Scientist: The binder covers a mostly helical patch on a MerR family transcriptional regulator from Hyphomicrobiales, where exposed hydrophobic side chains lie among arginines and small polar residues.

The target sequence is MTKAGETIARLADSLRRALKYPEIQASDGFTIGQLSAHLGVSLRTLRFYEQSGLLCPTRAGARRVYSNEDRLRLEVIVALREFEMSLTAIKTLMATADGGGPNIEERIVTLFDQLLSEVREANRVRMAELEGINGRIEQARIAARA

The starting design, a 68-residue minibinder, is MSEDDKLDAPMAKAMRIVRRYFPGDEDKVLELVTGALLFVERAREAGESFERAERRALRALRRKARSQ

Predicted starting complex, target first:
Amino acid sequence: MTKAGETIARLADSLRRALKYPEIQASDGFTIGQLSAHLGVSLRTLRFYEQSGLLCPTRAGARRVYSNEDRLRLEVIVALREFEMSLTAIKTLMATADGGGPNIEERIVTLFDQLLSEVREANRVRMAELEGINGRIEQARIAARA
Amino acid sequence: MSEDDKLDAPMAKAMRIVRRYFPGDEDKVLELVTGALLFVERAREAGESFERAERRALRALRRKARSQ
């Protein structure tokens, strides 16, 4: 309903399509076990995300209840982890969304794009390093046979 | 004991280890504890008992924290 929440939902949809993840049926009453099963993340990891402030479920009596907004946020977190984005970077993105304020939609999307660009550049650098190592291995193999 | 307590106890151990090596650095806690959780998950998928996986994960965590 908030612009920030709607923006997070659009990011989740974009990431789901990019990673070809199946869509999860909307609900306002997920258990931690349902989210664990749906998203392929262990119960301990979900608990750690909650303790770290990445998720804020409500309680229905003694039980923790995760909303559809919580599910969408977790989808973004899990997908960005698949890209190997640091949890610190993800936490910054979520904190920006929680902070609200003017132009929140643009600010969330701009930060999301910036963080993904940084991951892609780090990957490019690592690929170049690995290519160099493979080249040196091949030279050693050639020299040994000479 | 509650289900939360059972889930939280292994994480608390890992968090104490990291906080000892990097006091006040909660980003290190996020990074290194997440790595330990993934270590346990992979060991469990390979058939290792939780207790053994946790012990090995904490040992690896201490070694990594010391090297940084």
């Amino acid at each position: 309903m908030t612009k920030a929440g709607e923006t997070i939902a659009r990011l989740a949809d974009s990431l789901r399509r990019a990673l070809k993840y199946p869509e999860i049926q909307a609900s306002d009453g997920f258990t931690i076990g349902q989210l664990s099963a749906h998203l392929g993340v262990s119960l301990r990891t979900l608990r750690f995300y909650e303790q770290s402030g990445l998720l804020c479920p409500t309680r229905a009596g003694a039980r923790r209840v995760y909303s559809n907004e919580d599910r969408l946020r977790l989808e973004v977190i899990v997908a960005l982890r698949e890209f190997e984005m640091s949890l610190t970077a993800i936490k910054t993105l979520m904190a920006t969304a929680d902070g609200g304020g003017p132009n929140i939609e643009e600010r969330i999307v701009t930060l999301f794009d910036q963080l993904l660009s940084e991951v892609r550049e780090a990957n490019r650098v690592r690929m170049a390093e690995l290519e160099g190592i493979n080249g040196r291995i091949e030279q050693a193999r050639i020299a040994a046979r000479a | 004991m509650s289900e939360d307590d059972k889930l939280d106890a292994p994480m608390a151990k890992a968090m104490r280890i990291v906080r000892r090596y990097f006091p006040g650095d909660e980003d290190k806690v996020l990074e290194l504890v997440t790595g330990a959780l993934l270590f346990v998950e992979r060991a469990r998928e390979a058939g290792e008992s939780f207790e053994r996986a946790e012990r090995r994960a904490l040992r690896a965590l201490r070694r990594k924290a010391r090297s940084q």

How do they fit together?

Colleague: The structures and outcomes here are all computed, not measured, and may be mistaken. The binder's Met11 and Met15 in helix 1, and Leu30, Val33 and Leu37 in helix 2, gather around target Phe48. Nearby, binder Asp4 and Asp8 form salt bridges with target Arg64 and Arg47, respectively.

Scientist: What happens with Val29Tyr + Phe50Glu in the binder?

Colleague: That is a predicted loss. In the parent sequence, Val29 in helix 2 grazes target Phe48, and Phe50 in helix 3 rests against target Arg44. Glutamate might seem a natural partner for arginine, but the variant has no reliable pose, and either change could be responsible.

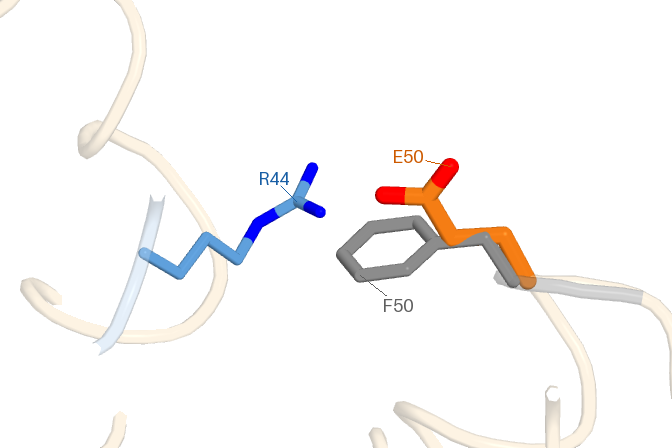
Phe50Glu near target Arg44, overlaid on the parent pose, with the old side chain gray, the new one orange and target residues blue. These views use one predicted model apiece and draw its polar contacts as dashes; a bond that most other predictions lack is treated as absent in the text.

Scientist: And Glu41Tyr, in helix 2?

Colleague: It underperforms in silico. Glu41 hydrogen-bonds to target Ser42 and Thr45, while the variant cannot be placed with confidence. A bulky ring may be a poor substitute for a carboxylate beside these small hydroxyl side chains.

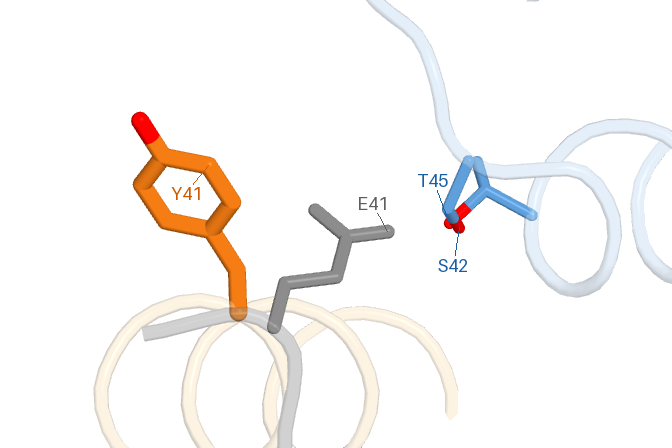
Glu41Tyr overlaid on the parent pose, with target Ser42 and Thr45.

Scientist: What about Asp4Arg + Asp27Ser + Phe50Thr?

Colleague: This variant is predicted to bind worse, and its placement is uncertain. The original residues touch target Arg64, Thr88 and Arg44, respectively. Arginine at position 4 could turn a salt bridge into repulsion, though the other two changes cloud that reading.

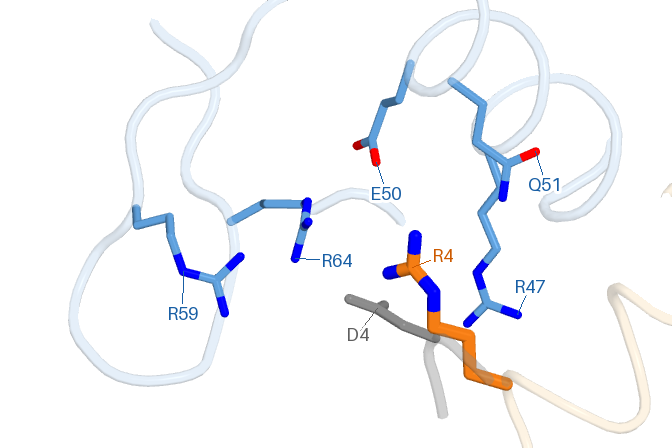
Asp4Arg with target Arg47, Gln51, Arg59 and Arg64.

Scientist: How does Asp27Ser + Val33Ala fare?

Colleague: It comes out behind in the prediction. Asp27 lies against target Thr88, and Val33 against target Phe48. Both replacements are smaller and might leave gaps in helix 2's contact surface, but there is no dependable pose to check.

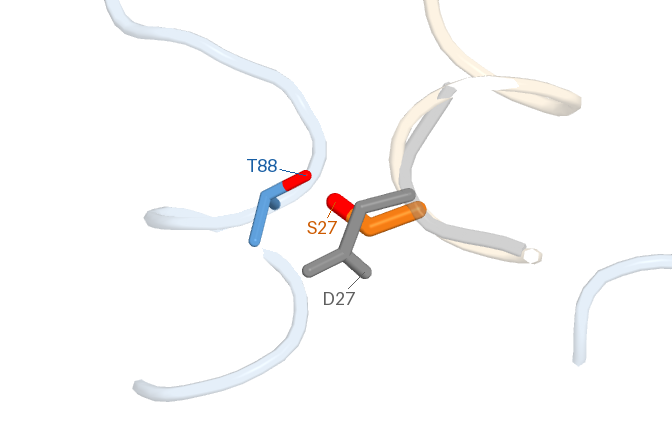
Asp27Ser overlaid on the parent pose, with target Thr88.

Scientist: What does Met11Asp do?

Colleague: It is predicted to diminish binding. Met11 nestles against target Arg47 and Phe48, and the variant finds no convincing pose. Despite the nearby arginine, a short, charged side chain probably cannot replace methionine's hydrophobic cover over the ring.

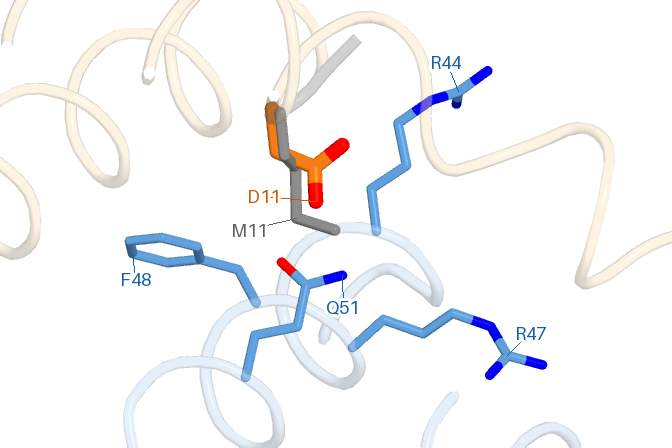
Met11Asp with target Arg44, Arg47, Phe48 and Gln51.

Scientist: And Asp5Glu + Thr34Met?

Colleague: That gives a predicted gain, and the pair becomes the parent sequence. Position 5 has no lasting target contact before or after. Thr34 touches only target Leu87, whereas Met34 reaches Phe48 too, although binder Asp8 stops packing against target Arg47. A longer hydrophobic side chain plausibly fills the space better, but neither change appears alone.

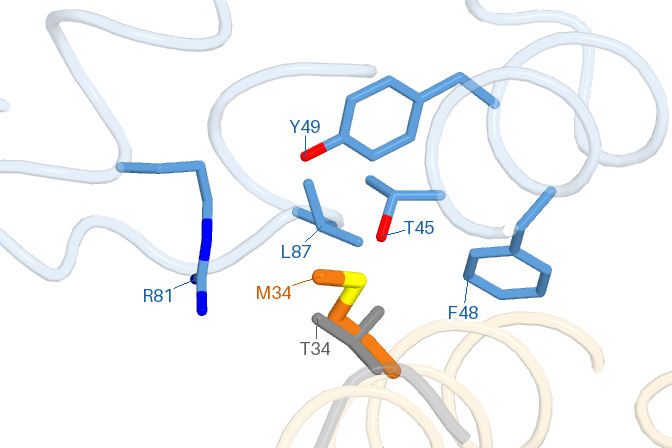
Thr34Met with target Phe48, Tyr49 and Leu87.

Scientist: From that parent, what about Glu31Thr?

Colleague: The predicted loss is large. Glu31 in helix 2 hydrogen-bonds to Thr88 on the target, and no trustworthy pose emerges with threonine. It can also form hydrogen bonds, but may lack the reach or charge that suits this arrangement.

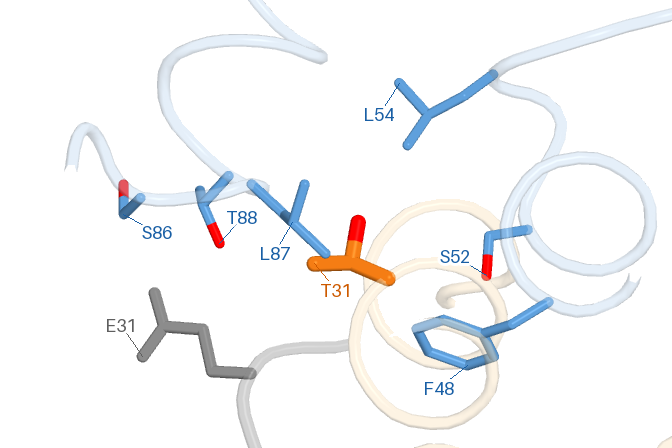
Glu31Thr overlaid on the parent pose, with target Ser86, Leu87 and Thr88.

Scientist: How about Asp4Tyr + Leu30Ala + Met34Trp?

Colleague: It comes out far behind in the prediction, without a settled pose. In this parent, Asp4 pairs with target Arg59 and Arg64, while Leu30 and Met34 both touch target Phe48 and Leu87. Lost charge, a cavity from alanine or crowding by tryptophan could each contribute.

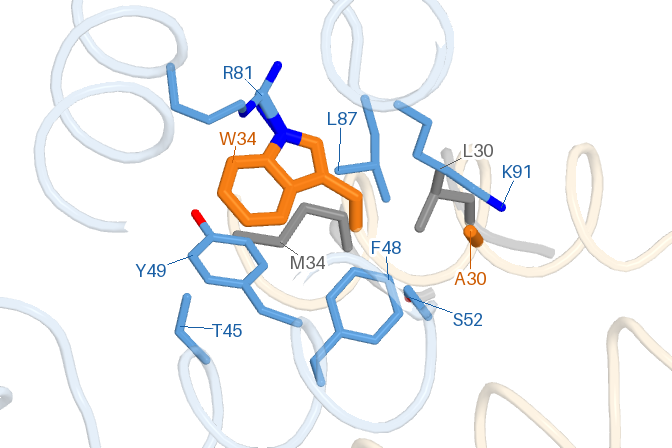
Met34Trp and Leu30Ala with target Phe48, Tyr49 and Leu87.

Scientist: And Asp4Lys + Asp27Glu + Glu31Lys?

Colleague: These are predicted to diminish binding sharply. Asp4 faces target arginines, and Asp27 and Glu31 both meet target Thr88. Two acids become bases near an already positive surface, so repulsion is plausible, though the unresolved pose leaves the cause open.

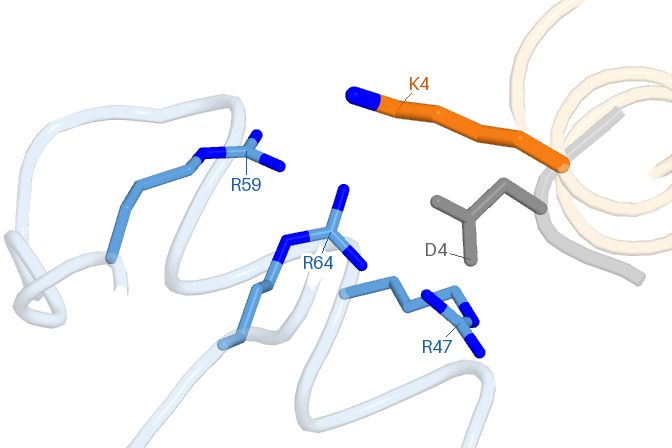
Asp4Lys with target Arg47, Arg59 and Arg64.

Scientist: What comes of Val29Ile + Val33Ile?

Colleague: The variant is predicted to bind much worse. Val29 brushes target Phe48 and Val33 sits against it. Each isoleucine adds just one carbon, yet no reliable pose remains. Space may be tight, but the contacts do not explain so large an effect.

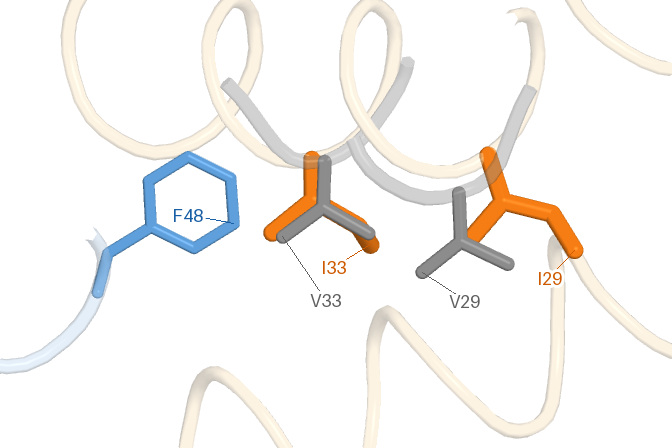
Val33Ile and Val29Ile with target Phe48.

Scientist: What about Asp27Gln + Leu30Arg?

Colleague: It underperforms badly in silico and cannot be placed reliably. Glutamine removes the charge beside target Thr88, while arginine introduces one where Leu30 meets target Phe48 and Leu87. Burying a charge there would probably be costly, though either change may matter.

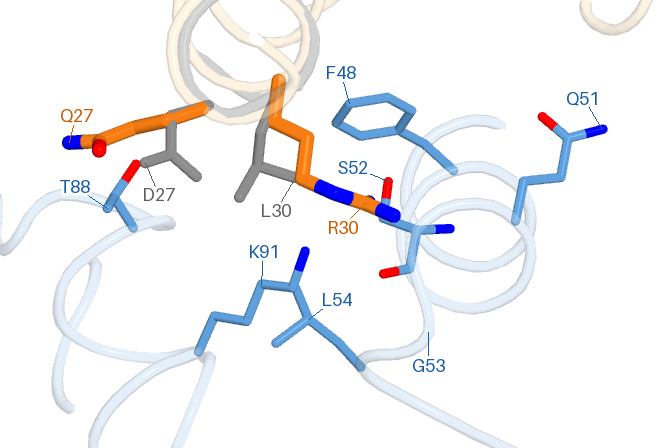
Leu30Arg and Asp27Gln overlaid on the parent pose, with target Phe48, Thr88 and Lys91.

Scientist: And Asp4Trp by itself?

Colleague: That is a predicted loss. Tryptophan keeps the contact with target Arg47 and adds Ile32 and Leu43, but gives up the salt bridges to Arg59 and Arg64. Binder Met11 gains target Gln51, while binder Leu7 and Asp27 lose their packing on target Arg47 and Thr88. The new hydrophobic contacts apparently do not repay those losses.

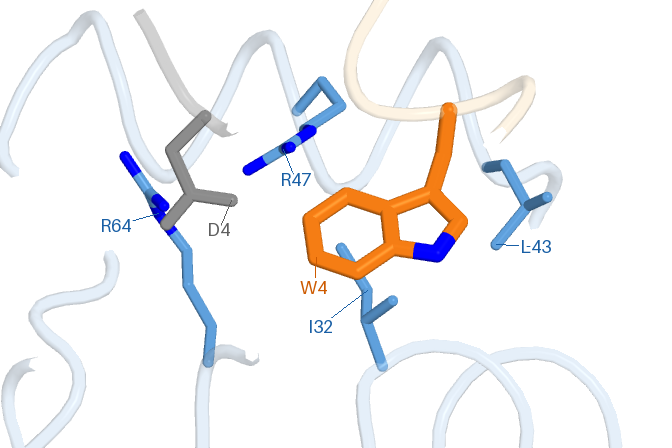
Asp4Trp with target Ile32, Leu43, Arg47 and Arg64, the old binder overlaid on the new pose.

Scientist: How does Glu31Lys + Val33Ala + Phe50Gln do?

Colleague: It falls far behind in the prediction, with no credible pose. In the parent, these positions contact target Thr88, Phe48 and Arg44, respectively. A charge reversal arrives with two cuts in hydrophobic surface, and their effects cannot be separated.

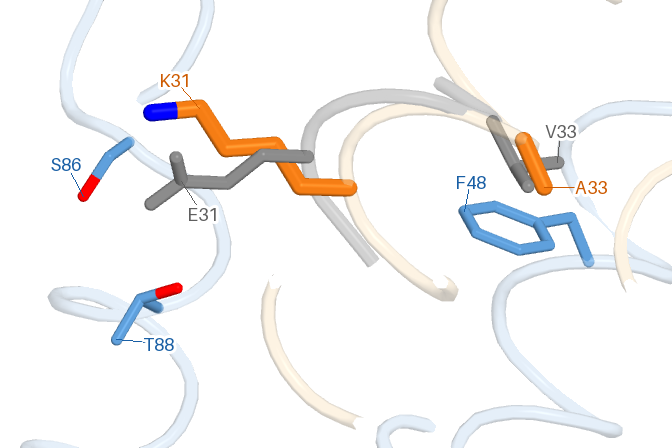
Glu31Lys and Val33Ala overlaid on the parent pose, with target Phe48, Ser86 and Thr88.

Scientist: What about Leu30Ile?

Colleague: It is predicted to bind worse. Isoleucine still touches target Phe48 and Leu87, and adds Lys91, so the contacts alone do not account for the result. Its branch next to the backbone may suit the helix less well.

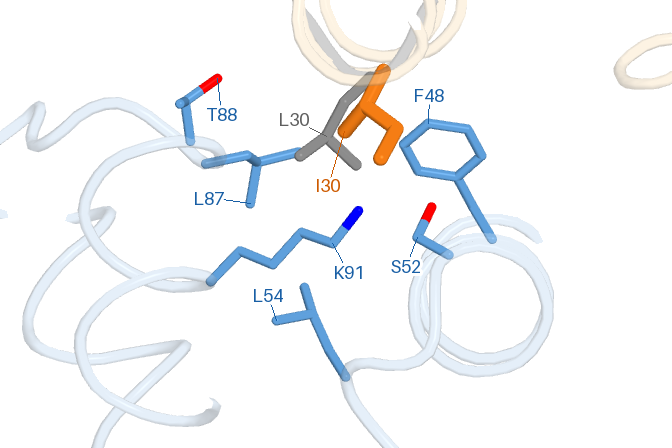
Leu30Ile with target Phe48, Leu87 and Lys91.

Scientist: And Glu31Tyr?

Colleague: A large predicted loss follows. Glu31's hydrogen bond to target Thr88 gives way to an uncertain pose. Tyrosine is long and still fares poorly, so the carboxylate itself may matter, which also fits the threonine and lysine variants.

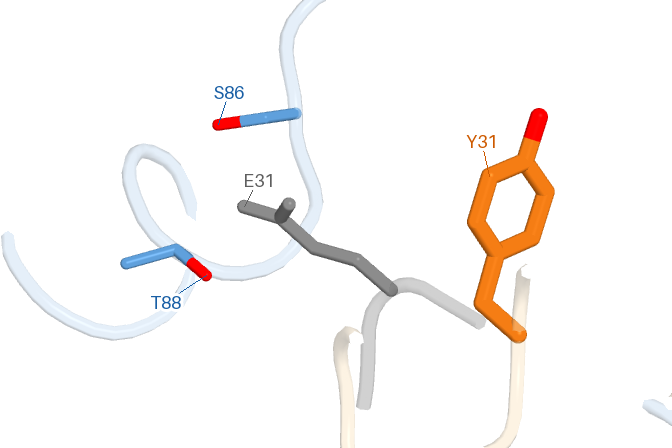
Glu31Tyr overlaid on the parent pose, with target Ser86 and Thr88.

Scientist: What does Leu38Asp do, in helix 2?

Colleague: It is predicted to boost binding greatly, and joins the parent sequence. Leu38 only skims target Arg81, whereas Asp38 forms a salt bridge with target Arg44. The binder shifts: its Asp8 gains a salt bridge to target Arg64 and a backbone hydrogen bond with target Gln51, which its Met11 now touches too. Binder Asp4 lets go of Arg64, and binder Leu7 leaves target Leu43 and Arg47. Trading an underused leucine for a charge pair seems to favor a better seating overall.

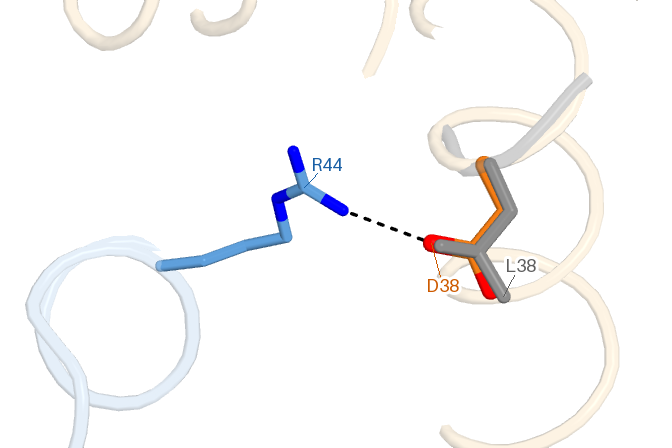
Leu38Asp with target Arg44, the old binder overlaid on the new pose.

Scientist: On that background, how about Glu5Asp + Leu37Phe?

Colleague: The pair underperforms in silico. Glu5 hardly reaches target Arg47, while Asp5 makes salt bridges with target Arg59 and Arg64. Position 37 lies against target Arg44 with either side chain. The ring may fit less well, but these contacts do not reveal the cause; new salt bridges alone promise no gain.

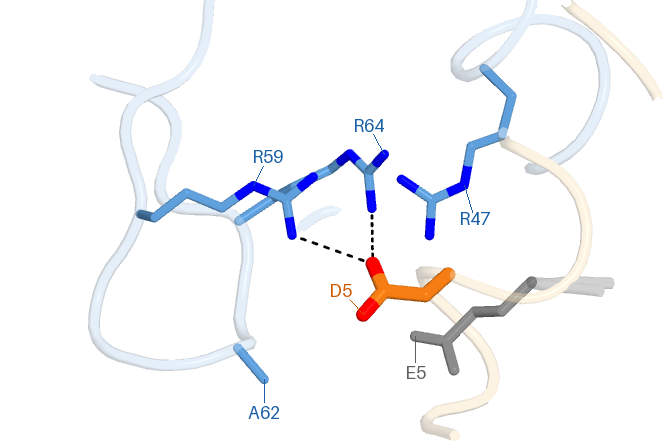
Glu5Asp with target Arg47, Arg59 and Arg64.

Scientist: And Asp27Thr?

Colleague: It is predicted to bind far worse. In this parent, Asp27 pairs with target Arg81, lies against Ser86 and Leu87, and hydrogen-bonds to the Leu87 and Thr88 backbone and the Thr88 side chain. Threonine keeps only a glancing touch on Thr88. The pose moves, restoring binder Asp4's bridge to target Arg64 and some binder Leu7 packing, but undoing the recent gains of binder Asp8 and Met11. The carboxylate appears to anchor this seating.

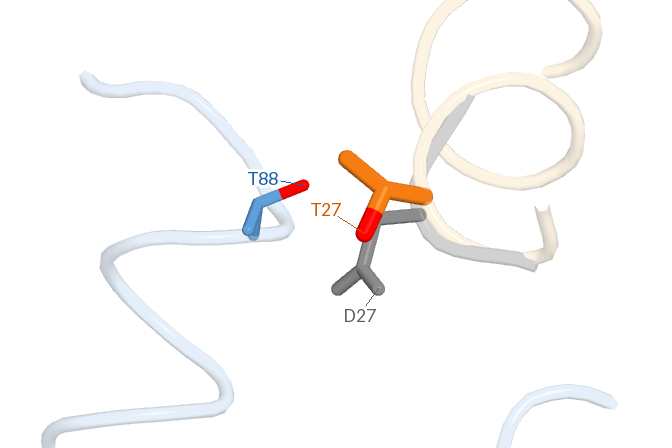
Asp27Thr with target Thr88, the old binder overlaid on the new pose.

Scientist: What happens with Met15Arg + Arg19Lys + Leu30Met?

Colleague: This variant comes out ahead in the prediction and is kept. Arg15 retains methionine's contacts with target Phe48, Gln51 and Ser52, though it brings positive charge near target Lys91. Arg19, also in helix 1, sits near that lysine, whereas Lys19 has no persistent target contact. Met30 touches target Phe48 and Leu87, as leucine does, and binder Glu26 gains packing on Phe48 and a hydrogen bond to Ser52. Flexible side chains may let the surfaces settle together, but no single change can take the credit.

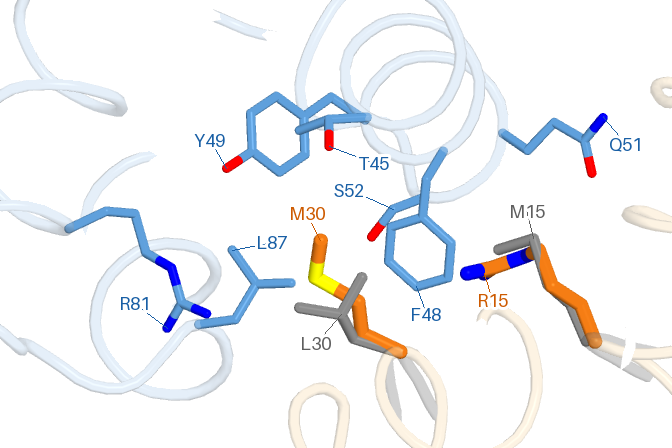
Met15Arg and Leu30Met with target Phe48, Gln51, Ser52 and Leu87.

Scientist: Which design is best overall?

Colleague: That last variant, carrying Asp5Glu + Met15Arg + Arg19Lys + Leu30Met + Thr34Met + Leu38Asp. It is predicted to bind far better than the starting design, with a confidently modelled interface.

Its sequence is MSEDEKLDAPMAKARRIVKRYFPGDEDKVMELVMGALDFVERAREAGESFERAERRALRALRRKARSQ

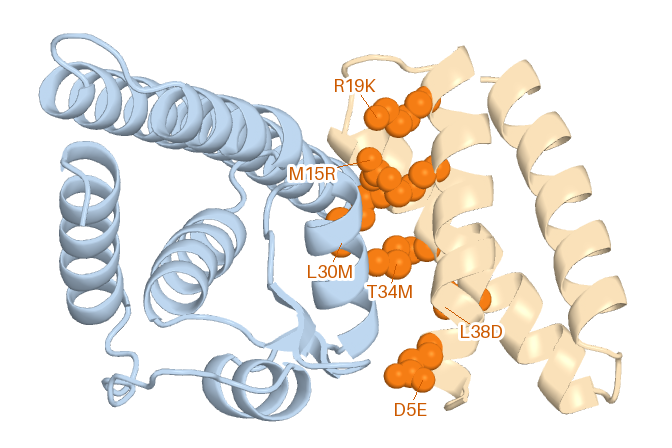
The final complex, with the target pale blue, the binder pale orange and side chains that differ from the start as orange spheres.

Scientist: So what does this target want from a binder?

Colleague: The predictions favor a hydrophobic center ringed by acids. Binder Met11, Val29, Met30, Val33 and Met34 cover target Phe48, with Met30 also reaching Leu87. Position 15 offers a long side chain, and Leu37 rests on target Arg44.

Around them, binder Asp38 and Glu41 pair with target Arg44, and binder Asp8 with target Arg47 and Arg64. Binder Glu26 pairs with target Lys91, while binder Asp27 holds target Arg81 and the backbone at Leu87 and Thr88. The acids at 27 and 38 have especially strong support from single changes.

The predictions argue against aspartate at 11, isoleucine at 30, and aromatic rings in place of the acids at 4, 31 or 41. Glu31 seems worth keeping, although it is not among the final contacts. Resizing the valines beside target Phe48 or turning acids into bases also looks risky, though that evidence comes only from combined changes.